Scientist: How does a small protein hold on to an exposed strand, where backbone groups need hydrogen bonds and the surroundings mix greasy side chains with positive charges? The target is a class II aldolase/adducin domain protein from Bacilli, and the design is a 64-residue minibinder.

Target sequence: MLYESERKDLCTVVKTMFDRFETNAAGGNVSVRINDDHIIMTPTLMSQQKLCDLTPYDILVVTMDEEIVEGDGKLTREINMHMACYKQNKKIGCVIHAHPRDSLFLQH

Starting binder: MDVDIYVNERGTVVVDVDGVRVEVPPGDSRRFVASANGPFIAFVQNPRRDSEEPPHVVIAKFRN

Predicted complex (target, then binder):
């Protein structure tokens, strides 16, 4: 497993970060720069999957050309935004995108 | 890395990155840029309460 330690760490961070989202863990994505060639990134979530329940193999290894090298899951549409950050500023080591929901108590 | 993102009871989006806190109330949009030596850049859009759009948060955290 490529970058197993880093992928484990990302799972822990994402679990901690999104565990406080009562119902708004969906739609979020997080990536980490590993080196000049690869990032690791949370996948697009499926219907019952949550960011706080990921395993290391769910974390995708992705090239700077937006190609998946390893990992089980689908690449999010937000990959373009993550890659733009990493390409414009080499000091950026982590990109977080979230849609925290307001007022989810009453669904129509 | 300590990142916390949530919406409080007043609808304010709260972003806390390594103890640096940004709060954006409903109807505000903030493009918060820490200093060049700060820990992160954040873009927060928090729609008015009458909007169907969810809040949007993007954080770019610098490496040590």
């Amino acid at each position: 497993m490529l970058y197993e330690s880093e992928r484990k760490d990302l799972c822990t961070v994402v679990k901690t970060m999104f565990d406080r989202f009562e119902t708004n863990a969906a739609g979020g994505n997080v990536s980490v720069r590993i080196n000049d060639d690869h990032i690791i990134m949370t996948p697009t979530l499926m219907s019952q999957q949550k960011l706080c329940d990921l395993t290391p193999y769910d974390i995708l290894v992705v090239t700077m050309d937006e190609e998946i090298v390893e990992g089980d899951g689908k690449l999010t549409r937000e990959i373009n935004m993550h890659m733009a950050c990493y390409k414009q500023n080499k000091k950026i080591g982590c990109v977080i995108h979230a849609h925290p929901r307001d007022s989810l108590f009453l669904q129509h | 890395m300590d990142v916390d993102i949530y919406v409080n009871e007043r609808g304010t989006v709260v972003v806390d990155v390594d103890g640096v806190r940004v709060e954006v109330p409903p109807g505000d949009s903030r493009r918060f840029v820490a200093s060049a030596n700060g820990p992160f850049i954040a873009f927060v859009q928090n729609p008015r309460r009458d909007s169907e759009e969810p809040p949007h948060v993007v954080i770019a955290k610098f490496r040590n």

Colleague: All structures and outcomes here are computed, not measured, so real binding may differ. The binder's strand 6 pairs with the target strand running from G93 to A98. Its N-terminus and strand 1 lie against the target's V13, M17, R20, F21, P100 and R101. Each step is compared with the best design so far, the reference.

Scientist: The binder's loop residue P55 rests on the target's P100, and its backbone hydrogen-bonds to H99. What does P55→S do?

Colleague: Predicted binding is essentially unchanged, so the reference stays. Serine loses the P100 contact but keeps the hydrogen bond, suggesting that the ring adds little.

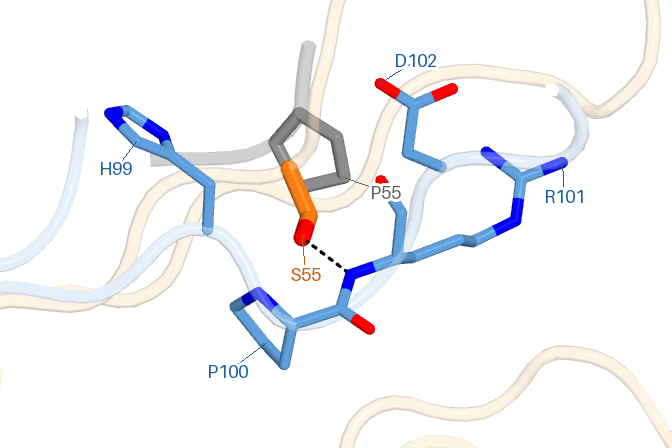
P55→S, with the old side chain gray, the new one orange, and target residues H99, P100, R101 and D102 blue. In every panel, a dashed line is a polar contact in that particular model; the text follows the consensus of the predictions, so the two can differ.

Scientist: Near the binder's C-terminus, R63 touches the target's G93 and positively charged R33, and hydrogen-bonds to the backbones of K90 and K91. What about R63→K?

Colleague: It ranks about level and is not kept. Lysine retains the K91 bond, the G93 contact and the like charge near R33. The lost K90 bond seems dispensable on its own.

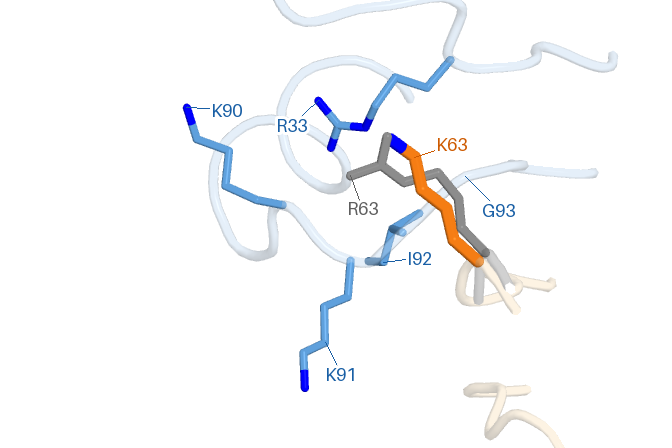
R63→K beside target residues R33, K90, K91 and G93.

Scientist: At the other end, the binder's M1 lies against the target's V13 and C94. How does M1→V fare?

Colleague: Predicted affinity decreases. Valine only grazes V13, probably because its short, branched side chain lacks methionine's reach.

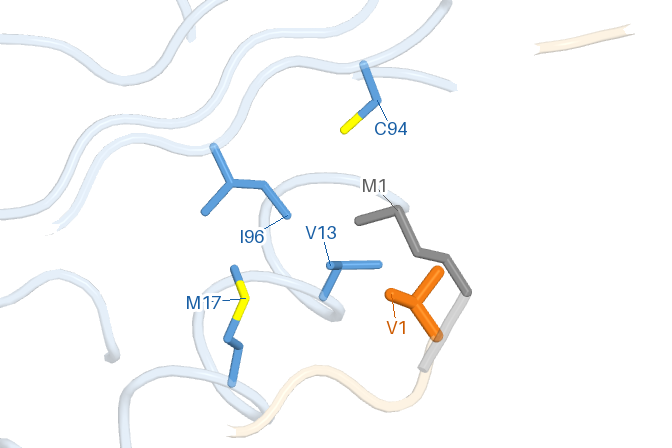
M1→V with target residues V13, M17, C94 and I96.

Scientist: D28 sits in a binder loop with no lasting target contact. What happens with D28→P?

Colleague: It outperforms the reference in silico and takes its place. Proline makes no lasting contact either, but the target's R101 gains a salt bridge with the binder's D4 and a backbone hydrogen bond with I5. Meanwhile M1 leaves the target's V13 and C94, and V3 leaves I96. Proline may stiffen the loop and adjust how the binder sits, though local contacts offer no explanation.

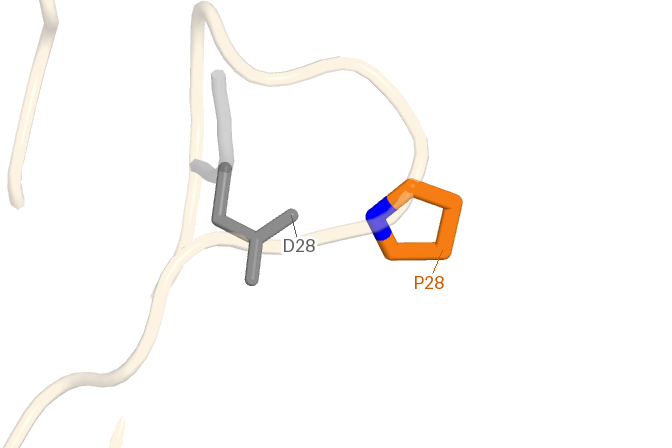
D28→P, with the old binder laid onto the new pose and no target residue near enough to draw.

Scientist: The binder's loop residue P54 leans on the target's H99. And P54→L?

Colleague: Predicted affinity hardly moves, and proline stays. Leucine touches the same histidine, so its extra bulk apparently adds nothing.

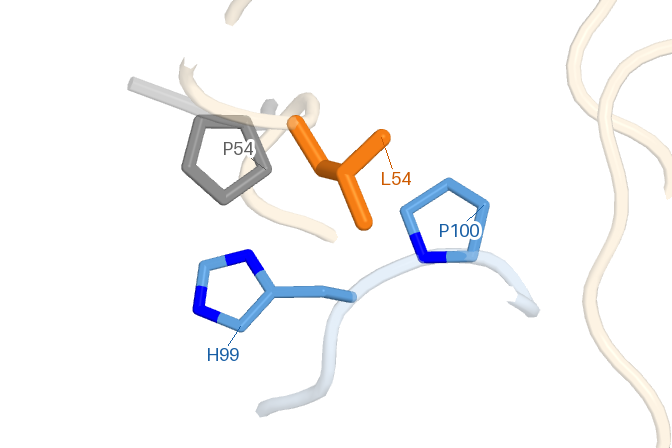
P54→L near target residues H99 and P100.

Scientist: In strand 6, the binder's A60 meets the target's I92. What follows from A60→L?

Colleague: The modelled interaction gets much weaker. Leucine meets V95 instead, and the binder shifts. Its V20 and V22 pick up the target's N89, C85 and Q88, while V3 loses M17 and D4 loses packing against R20 and R101. The likely cause is too little room for leucine.

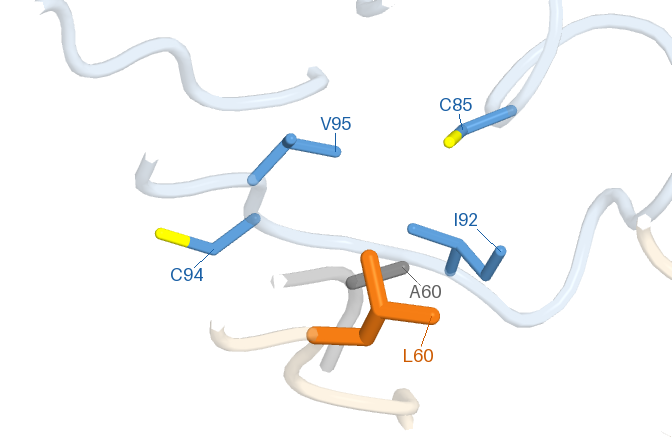
A60→L among target residues C85, I92, C94 and V95.

Scientist: The binder's R63 still sits near the target's R33, bonded to K90 and K91. What does reversing the charge with R63→E do?

Colleague: It ranks far lower. Glutamate keeps the K91 backbone bond and G93 contact, but loses the K90 bond and the packing against K91. Lysine also lacks those without penalty, so the contacts don't explain the drop. This position may prefer a positive charge despite R33.

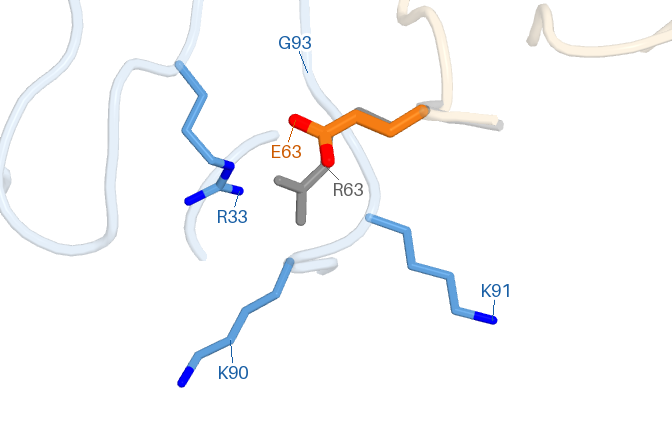
R63→E beside target residues R33, K90, K91 and G93.

Scientist: I59, in the binder's strand 6, meets the target's I96 through both backbone and side chain. How about I59→T?

Colleague: Predicted binding is reduced. Threonine keeps the backbone bond but loses the packing, and strand 1 rearranges, giving up its salt bridge and backbone bond to the target's R101. A smaller, more polar side chain seems to cover I96 poorly.

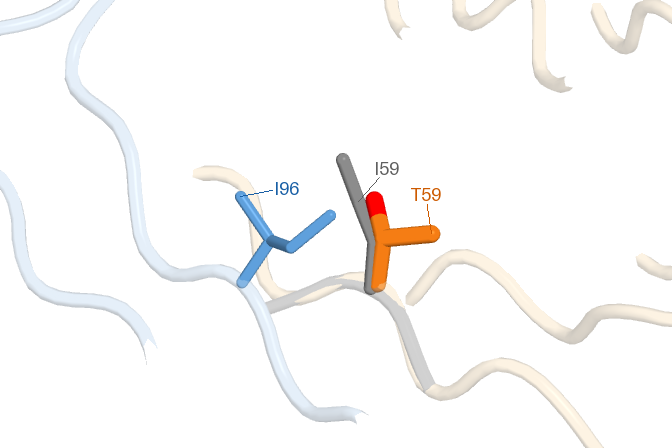
I59→T with target residue I96.

Scientist: In strand 1, the binder's D4 forms salt bridges with the target's R20 and R101. What comes of D4→S?

Colleague: Predicted affinity decreases sharply. Serine touches F21 and bridges neither arginine. The backbone bonds from the binder's I5 to R101 and P55 to H99 also go, so the negative charge probably anchors this whole region.

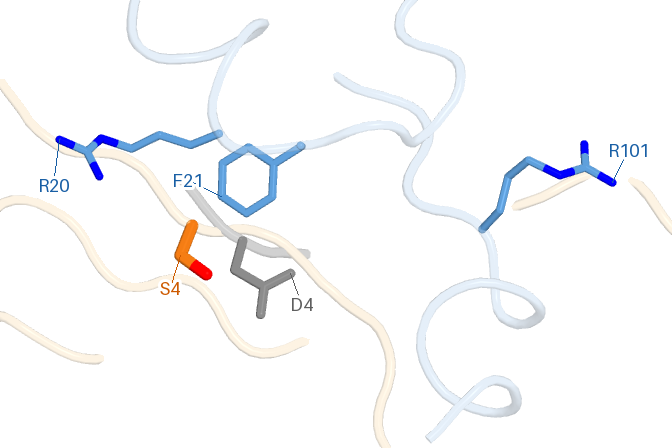
D4→S with target residues R20, F21 and R101.

Scientist: Its neighbour I5 touches the target's F21 and P100 and pairs with the backbone of R101. What about I5→A?

Colleague: It underperforms in silico. Alanine keeps those contacts, although the binder's D4 packs less against both arginines. Presumably a methyl group buries less hydrophobic surface than isoleucine.

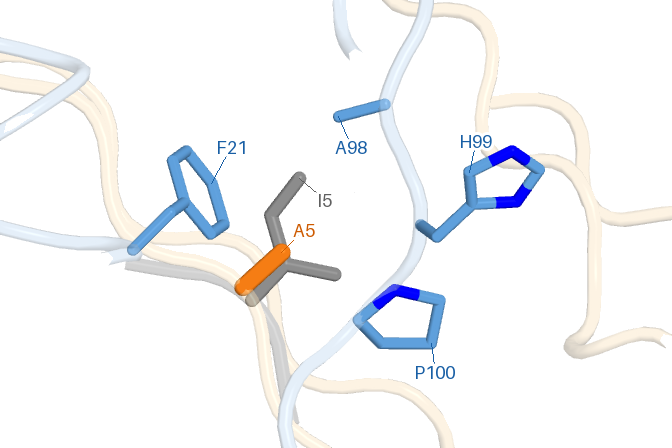
I5→A near target residues F21, A98, H99 and P100.

Scientist: Back at the binder's D4, between the target's R20 and R101, what does D4→Q give?

Colleague: Predicted binding is greatly reduced. Glutamine merely brushes R20 and N24, and a new backbone bond from the binder's V7 to the target's S103 does not compensate. With both a short and a long neutral replacement faring badly, charge looks like the missing ingredient.

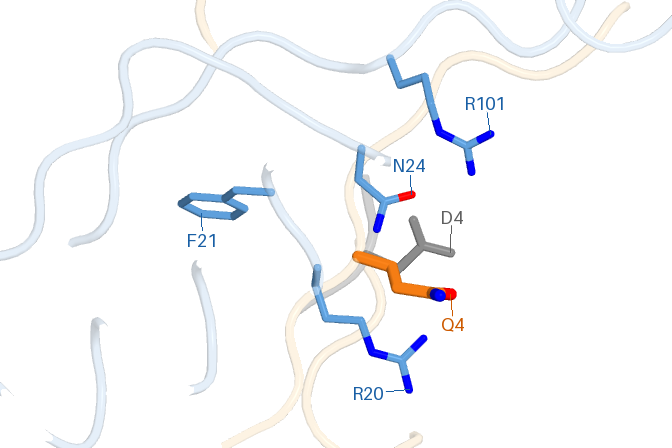
D4→Q with target residues R20, F21, N24 and R101.

Scientist: And A60→P, where the binder's alanine rests on the target's I92?

Colleague: It ranks far lower, and the predicted placement is too uncertain to read contacts from. Proline lacks an amide hydrogen and restricts the backbone, so it may distort strand 6.

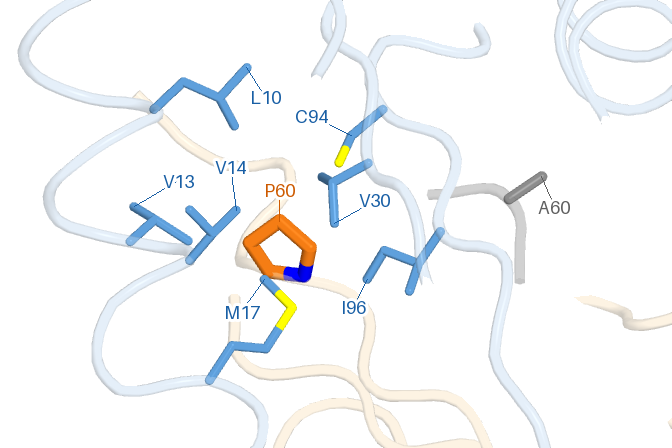
A60→P laid onto the earlier design's pose, with target residues including V13, M17, C94 and I96.

Scientist: V7, in the binder's strand 1, touches the target's P100. What does V7→I do?

Colleague: The modelled interaction gets stronger, making D28→P + V7→I the reference. Isoleucine still sits on P100, and the binder's F32 now reaches the target's M81. The extra carbon may fit more snugly against the proline ring.

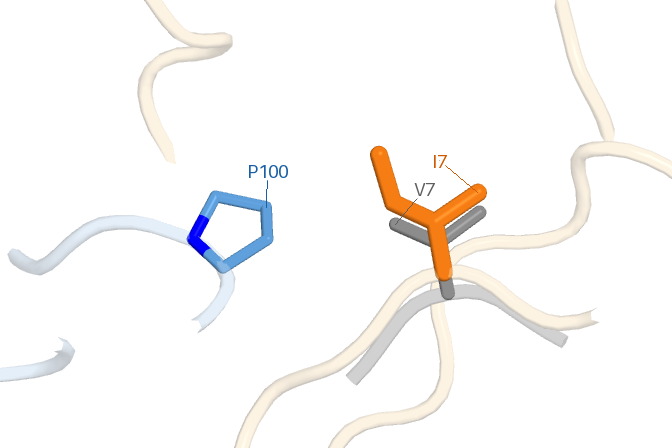
V7→I with target residue P100.

Scientist: With that isoleucine on the target's P100, how does its isomer compare, I7→L?

Colleague: Predicted affinity decreases, so isoleucine stays. Leucine touches P100 too, leaving the contacts uninformative. Valine and isoleucine both branch at the beta carbon, which may suit this strand better.

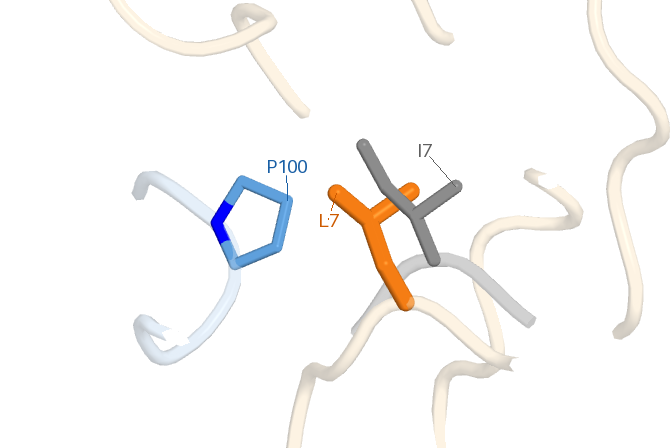
I7→L with target residue P100.

Scientist: Earlier in that strand, the binder's V3 contacts the target's M17. What about V3→L?

Colleague: Predicted binding is about unchanged, and valine remains. Leucine reaches F18 as well as M17, so there appears to be spare room but little reward for filling it.

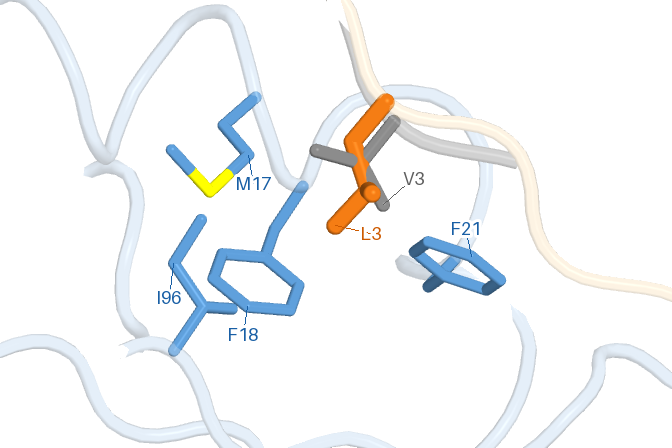
V3→L among target residues M17, F18, F21 and I96.

Scientist: H56, in the binder's strand 6, nestles against the target's M81, H97 and H99 and hydrogen-bonds to H97. And H56→S?

Colleague: It ranks lower. Serine preserves the hydrogen bond but none of the packing, and the binder's M1 and F32 lose the target's M17 and M81, respectively. The ring's broad surface probably matters.

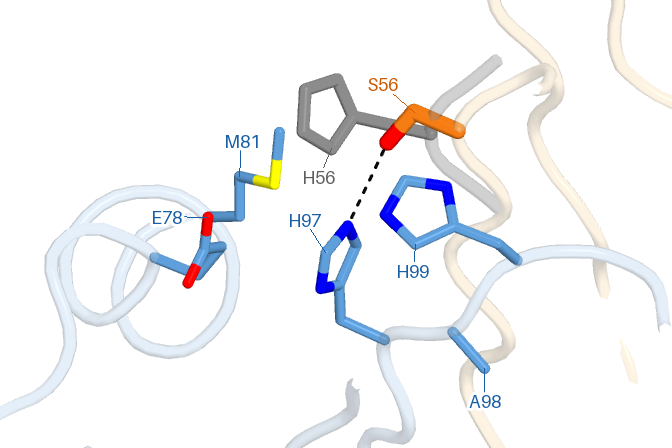
H56→S with target residues including E78, M81, H97 and H99.

Scientist: In the reference, the binder's M1 now lies on the target's M17. What happens with M1→L?

Colleague: The modelled interaction gets far weaker. Leucine only skims M17 and I96. As with valine, a branched side chain seems a poor substitute for long, flexible methionine.

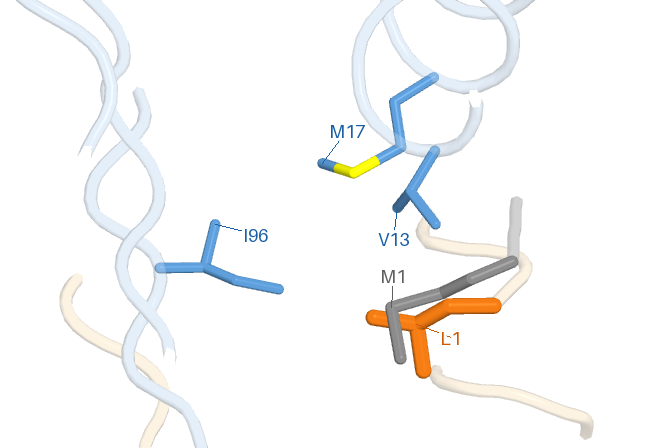
M1→L near target residues V13, M17 and I96.

Scientist: The binder's A60 now touches the target's C85 as well as I92. How does A60→L fare in this background?

Colleague: It underperforms heavily in silico. Leucine again meets V95 and the binder shifts, pulling its M1 and V3 off the target's M17. The repeat supports the idea of a tight space.

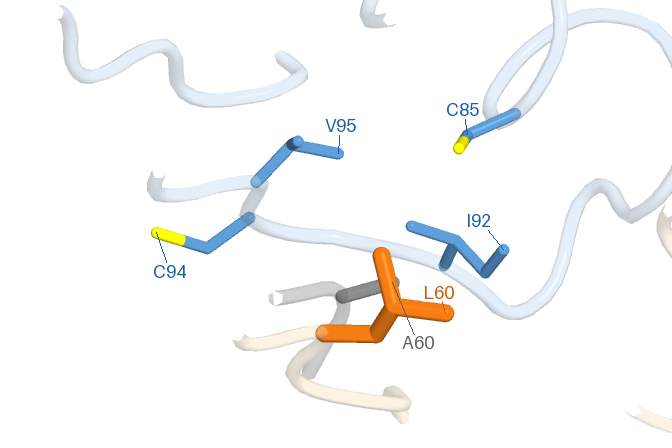
A60→L among target residues C85, I92, C94 and V95.

Scientist: Which design comes out best overall?

Colleague: The one carrying D28→P + V7→I, which ranks far higher than the start and has a confidently predicted interface.

Final binder: MDVDIYINERGTVVVDVDGVRVEVPPGPSRRFVASANGPFIAFVQNPRRDSEEPPHVVIAKFRN

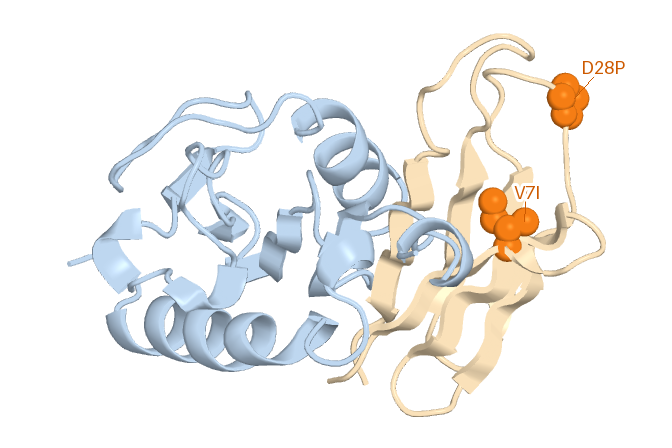
The final complex, with the target pale blue, the binder pale orange and the side chains from D28→P + V7→I as orange spheres.

Scientist: So what does this target want from a binder?

Colleague: The predictions favor backbone pairing from the binder's V57, I59 and K61 to the target strand, supported by a ring at 56, a hydrophobic side chain at 59 and a small alanine at 60. At the N-terminal end, they favor flexible methionine at 1, a negative charge at 4 facing the target's R101, and isoleucines at 5 and 7 over its P100. Position 63 does best with a positive charge, and proline at 28 appears to help indirectly. Positions 3, 54 and 55 tolerate the replacements tried.

They argue against bulk or proline at 60, neutral residues at 4, glutamate at 63, branched residues at 1, leucine at 7, and smaller side chains at 5, 56 or 59, even when the hydrogen bonds at those positions survive.